The target is a barstar (barnase inhibitor) domain-containing protein from Acetobacteraceae: MPLTLVVHDLDMPGTATSPDALRAFHDAIWELAPTHWHVSSCSVLLNTSVSPTYLRDVLVRALGRAGGTPGLMLVTRVSDNAAWCGLPAEGEQWLRATVE

The starting design is a 74-residue minibinder: SKEKRKLAIEATKLIKEKKYEMKKSELKKELKELFPEFSEKFIDELLNKVEDESIYGNKMSAEEIADSFLKEIN

The site on the target spans helical residues L22, R23, H26, D27, W30, E31, E90 and W94, strand residues H36, H38 and S40, and loop residues D11, P34, T35, S41 and P88. Every structure here, like every gain, loss or lack of change in binding, is computed rather than measured. Each step makes substitutions in the baseline, the best binder so far, and is compared with it.

## Step 1: M22V/S25N

Q: What does M22V/S25N do in the loop after the binder's first helix and at the start of its second?

A: Computed binding goes down, and the starting design remains the baseline. V22 keeps the backbone hydrogen bond that M22 makes to target W30. S25, however, hydrogen-bonds to target E31 through both backbone and side chain, while N25 only grazes it. Binder K24 loses its backbone bond to that glutamate too. This points toward S25N, though the pair does not isolate it.

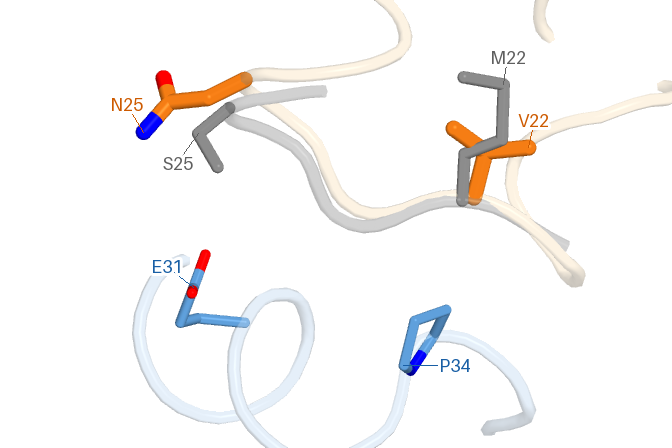
M22V/S25N beside target E31 and P34, with old side chains in gray, new ones in orange and target residues in blue. Throughout, dashed lines are the polar contacts of just the one model drawn; the discussion ignores those that don't recur across predictions.

## Step 2: Y20N

Q: How does the binder's loop respond to Y20N?

A: The substitution is predicted to strengthen binding and joins the baseline. Y20 rests against target E90 and W94 and hydrogen-bonds to E90. N20 trades this for hydrogen bonds to target W94 and the backbone of target H36, keeping its own backbone bond to target T35. Binder L47 also settles against target W30. A short amide, able to donate and accept hydrogen bonds, seems to suit this spot better than a large ring.

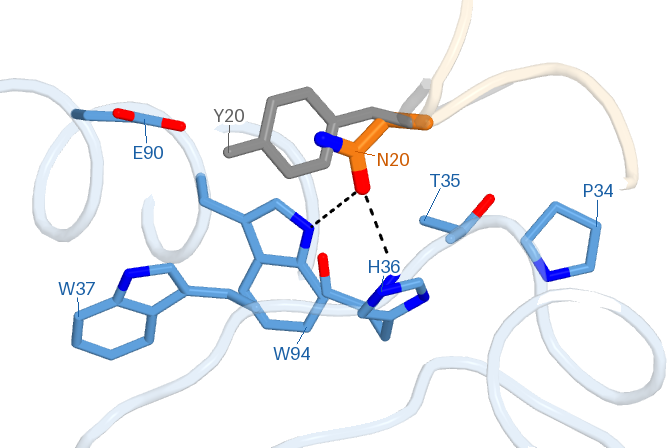
Y20N with target T35, H36, E90 and W94.

## Step 3: L27D/E51K

Q: What about L27D/E51K, in the binder's second and third helices?

A: The predicted effect is strongly negative, so the pair is dropped. No reliable bound arrangement emerges. In the baseline, L27 only brushes target W30, whereas E51 lies against that ring and hydrogen-bonds to target H36 and H38. Lysine cannot accept hydrogen bonds as a carboxylate does, and aspartate in place of leucine may unsettle the binder's fold. Either could be responsible.

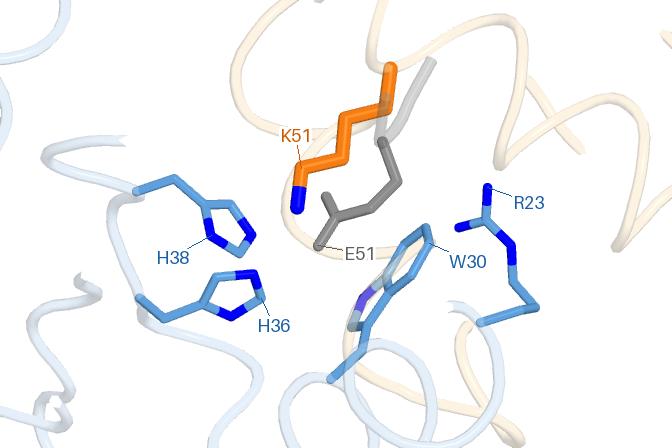
E51K laid onto the earlier design's pose, with target R23, W30, H36 and H38.

## Step 4: N20E/S54K

Q: How does N20E/S54K, in the loop and third helix, compare?

A: This variant is expected to be a weaker binder and is set aside. E20 still bonds to target T35 and W94, but not to the backbone of target H36. K54 loses serine's faint contact with target H38. Binder E51 also exchanges its hydrogen bonds to target H36 and H38 for a salt bridge with target R23, close to the like charge of target D27. Losing the bonds around these histidines plausibly contributes.

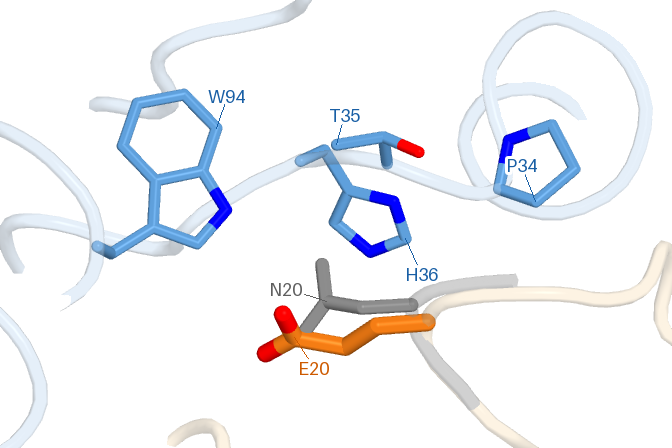
N20E with target P34, T35, H36 and W94.

## Step 5: S25D

Q: What follows from S25D at the start of the second helix?

A: Computed binding falls sharply, and serine stays. Its hydrogen bonds to target E31 give way to one negative charge facing another, and binder K24 loses its backbone bond to the same residue. A new salt bridge from binder K23 to target E31 does not compensate. Since neutral asparagine also loses these bonds, the small hydroxyl's fit probably matters as well as charge.

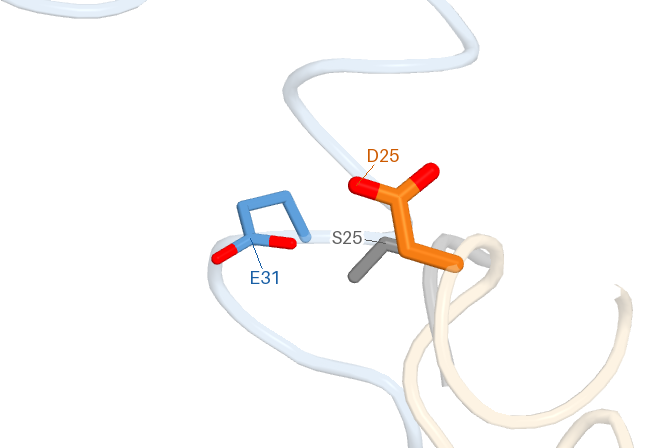
S25D beside target E31.

## Step 6: K19R/K23L

Q: What does K19R/K23L do at the end of the first helix and in the following loop?

A: It is predicted to be very damaging and is not kept. R19 retains lysine's packing and backbone bond with target W30 and adds a hydrogen bond to target H36. L23 lies against target E31 and P34, as K23 does. Binder L47 leaves target W30, but these modest changes do not explain so large a drop.

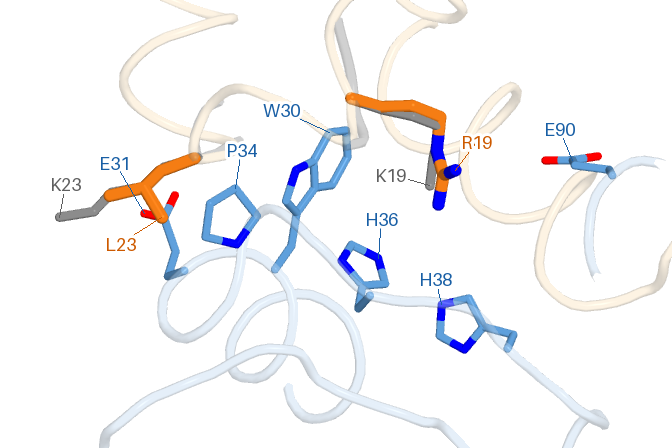
K19R/K23L with target W30, E31, P34 and H36.

## Step 7: K59N

Q: Does K59N, in the loop after the third helix, make a difference?

A: It is predicted to be tolerated, with essentially no change, and the baseline keeps K59. Neither side chain makes lasting contact with the target, which likely explains why removing the charge matters so little. Binder N20 gains packing against target T35 without evident benefit.

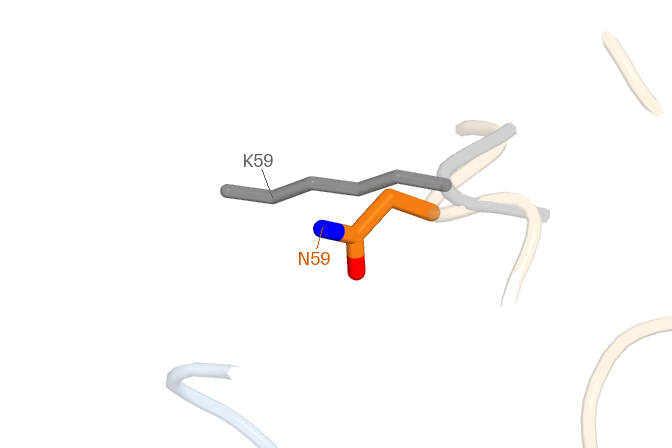
K59N, with no target residue close enough to be drawn.

## Step 8: K19I/K24R

Q: How does the design fare with K19I/K24R, in the first and second helices?

A: Computed binding drops steeply, and both lysines stay. The variant has no dependable docked structure. In the baseline both lysines lie against target W30, and K24 also forms a salt bridge with target D27 and a backbone bond to target E31. Branched isoleucine may fit poorly against the ring, or arginine's broad tip may crowd position 24. The pair cannot separate these possibilities.

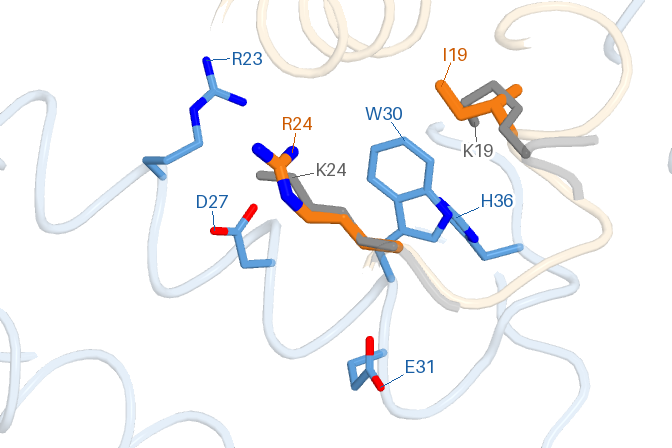
K19I/K24R with target D27, W30, E31 and H36.

## Step 9: N20V/N48E

Q: What is the effect of N20V/N48E, in the loop and third helix?

A: The pair is predicted to weaken binding greatly and is discarded. E48 keeps asparagine's packing against target R23 and adds a salt bridge. V20 holds the backbone bond to target T35, but its nonpolar side chain cannot hydrogen-bond to target H36 or W94. That loss may outweigh the new charge pair, although E48 could carry a cost of its own.

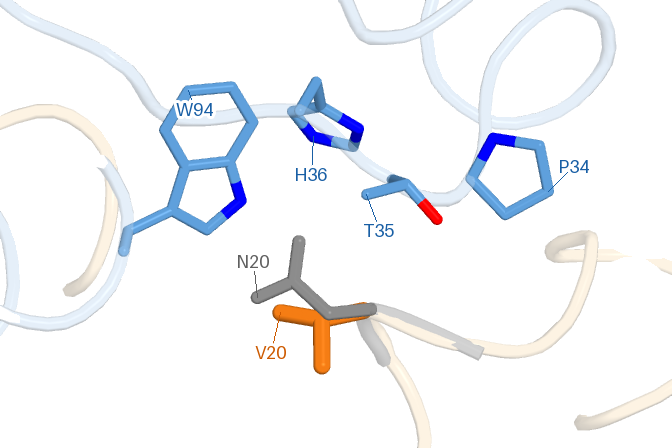
N20V with target P34, T35, H36 and W94.

## Step 10: I55L

Q: What happens with I55L, a swap of isomers in the third helix?

A: The result is expected to be a much weaker binder, so I55 remains. Isoleucine nestles against target H26, H38 and S41, while leucine reaches only the histidines. Next door, binder Y56 loses its hydrogen bond to target D11 and its packing on target D11 and S41. Moving the side chain's branch point apparently disturbs this whole end of the interface.

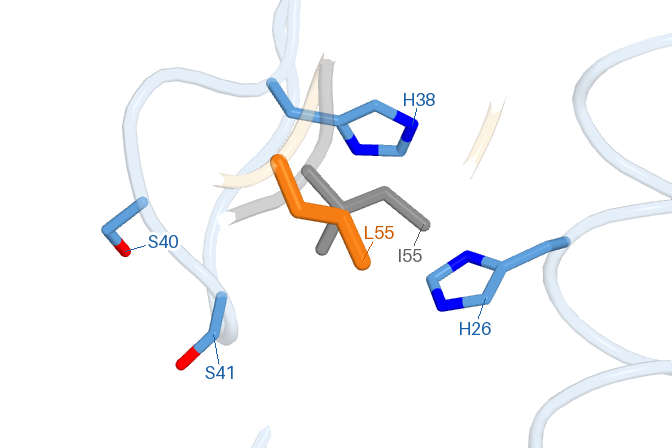
I55L with target H26, H38, S40 and S41.

## Step 11: L27N/L47K

Q: And L27N/L47K, in the second and third helices?

A: The predicted effect is severely negative, and the baseline stands. No trustworthy complex is obtained. L47 normally packs against target W30, with L27 at the ring's fringe. Making both polar may strip away a hydrophobic surface for the tryptophan or loosen the binder's core. As in step 3, the role of L27 alone is unresolved.

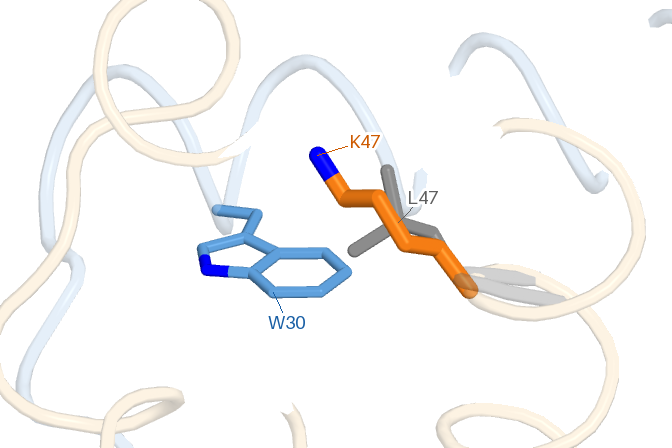
L47K laid onto the earlier design's pose, beside target W30.

## Step 12: E21P

Q: How does the loop take E21P?

A: Computed binding goes down, and E21 is retained. Glutamate only skims target P34, and proline skims target P34 and T35. The larger changes lie elsewhere: binder N20 loses its backbone bond to target T35, L47 leaves target W30, and E51 loses its bond to target H36. Proline's restricted backbone probably reshapes the loop and shifts how the binder sits.

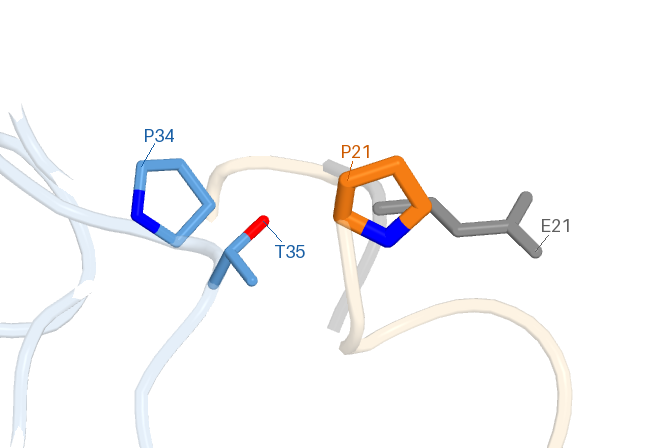
E21P beside target P34 and T35.

## Step 13: M22V

Q: What does the loop substitution M22V do by itself?

A: Computed binding is about level, and the baseline keeps methionine. Position 22 hydrogen-bonds to target W30 through its backbone, which valine supplies equally well. This strengthens the suspicion that S25N causes the decline in step 1, though that pair is made with Y20 rather than N20.

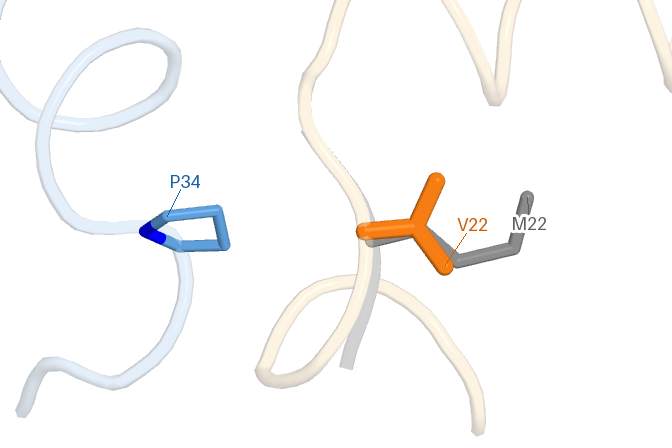
M22V beside target P34.

## Step 14: D52T/Y56R

Q: Where does D52T/Y56R, in the third helix, leave the design?

A: It is predicted to weaken binding and goes no further. The salt bridge from D52 to target R23 becomes a hydrogen bond from neutral T52. Y56 hydrogen-bonds to target D11 and rests on target D11 and S41, whereas R56 finds no stable partner, despite having the opposite charge to that aspartate. Either loss could contribute.

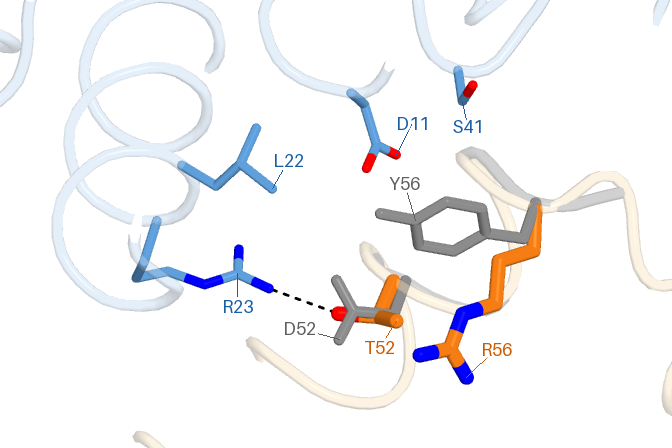
D52T/Y56R with target D11, L22, R23 and S41.

## Step 15: K19R/K23A

Q: What does K19R/K23A do in the first helix and loop?

A: The pair is predicted to be advantageous and becomes the new baseline. R19 keeps lysine's contacts with target W30, adding a hydrogen bond to target H36 and a salt bridge to target E90. A23 touches target E31 but no longer target P34, and binder N20 gains packing on target T35.

This variant differs from that of step 6 only at position 23, so alongside R19 the predictions clearly prefer alanine to leucine. Perhaps the smaller residue lets the loop settle so that arginine reaches target E90. How the gain over the previous baseline divides between the substitutions is unknown.

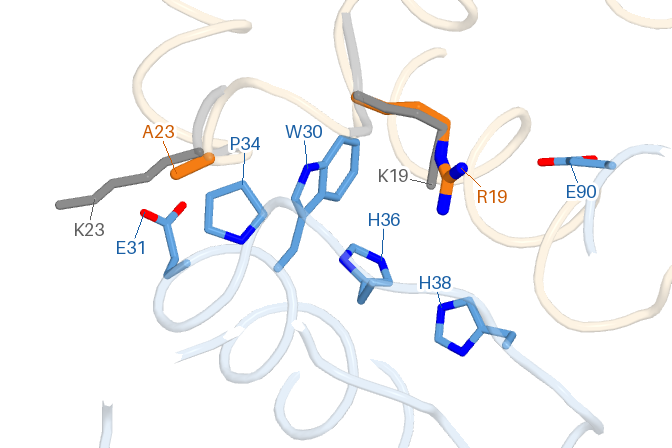
K19R/K23A with target W30, E31, P34, H36 and E90.

## Step 16: R19K/A23L

Q: What comes of R19K/A23L at those same positions?

A: Computed binding falls a long way, so R19 and A23 stay. K19 keeps the contacts with target W30 but loses target H36 and E90. L23 adds packing on target P34, while binder N20 loses its hydrogen bonds to target H36 and W94. Leucine at 23 now accompanies a large predicted loss with either residue at 19, suggesting that it sits badly in this loop.

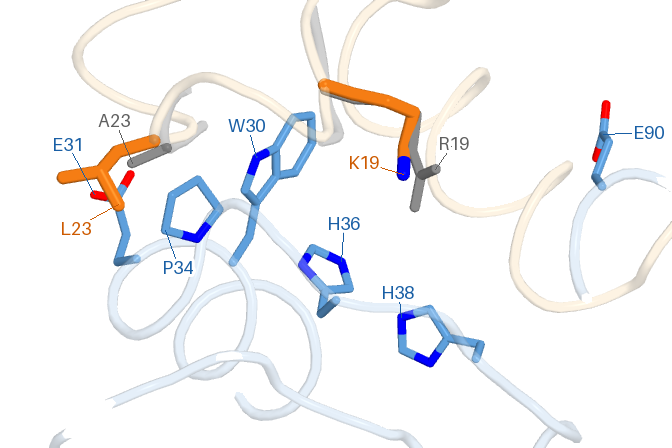
R19K/A23L with target W30, E31, P34, H36 and E90.

## Step 17: K24Q

Q: How does K24Q, in the second helix, turn out?

A: It is predicted to be highly damaging, and lysine is kept. Q24 still lies against target W30, but makes a hydrogen bond to target D27 in place of the salt bridge and loses the backbone bond to target E31. Positive charge likely helps beside these acidic residues. Charge may not be enough, since the variant carrying R24 in step 8 also fares poorly, albeit with a second substitution.

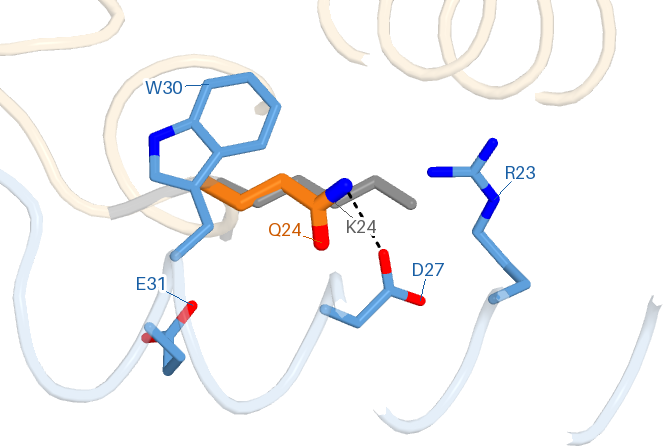
K24Q with target R23, D27, W30 and E31.

## Step 18: N20E

Q: What does N20E do alone in the loop?

A: The predicted effect is negative, and N20 remains. E20 hydrogen-bonds to target T35 through its backbone, but loses asparagine's packing there and its bonds to target H36 and W94. Glutamate is longer and cannot donate a side-chain hydrogen bond, which may explain why the bond to the target H36 backbone disappears both here and in step 4.

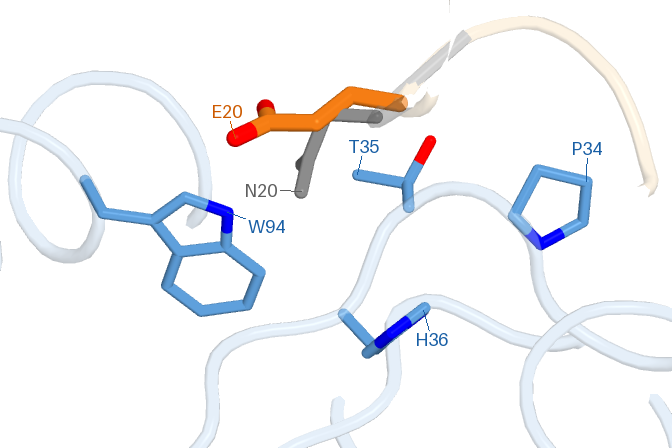
N20E with target P34, T35, H36 and W94.

## The resulting design

The best design overall comes from step 15 and carries K19R/Y20N/K23A: SKEKRKLAIEATKLIKEKRNEMAKSELKKELKELFPEFSEKFIDELLNKVEDESIYGNKMSAEEIADSFLKEIN

It is expected to be a much stronger binder than the starting design, and its interface is predicted with confidence.

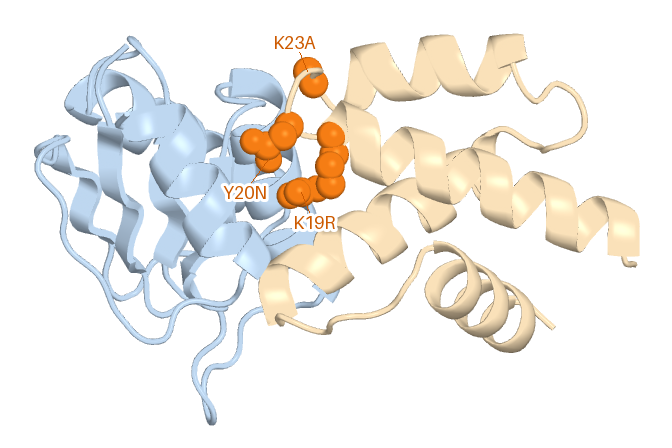
The whole final complex, with the target in pale blue, the binder in pale orange and side chains that differ from the start as orange spheres.

## What this target wants

The predictions favor a binder that surrounds target W30, using leucine at 47 and the long side chains of R19, K24 and E51. Those charged residues also have polar partners on the target: H36 and E90 for R19, D27 for K24, and H36 and H38 for E51.

In the binder's loop and the start of its second helix, the predictions favor small residues: asparagine at 20 for target T35, H36 and W94, alanine at 23 in company with R19, and serine at 25 for target E31. In the third helix they favor isoleucine at 55 against target H26, H38 and S41. D52 facing target R23 and Y56 facing target D11 look worth keeping, though their evidence, like that for L47 and E51, comes from paired substitutions. Binder positions 22 and 59 tolerate the replacements tried.

The predictions argue against glutamate at 20, proline at 21, leucine at 23 or 55, glutamine at 24 and aspartate at 25, and less directly against making the leucines near target W30 polar.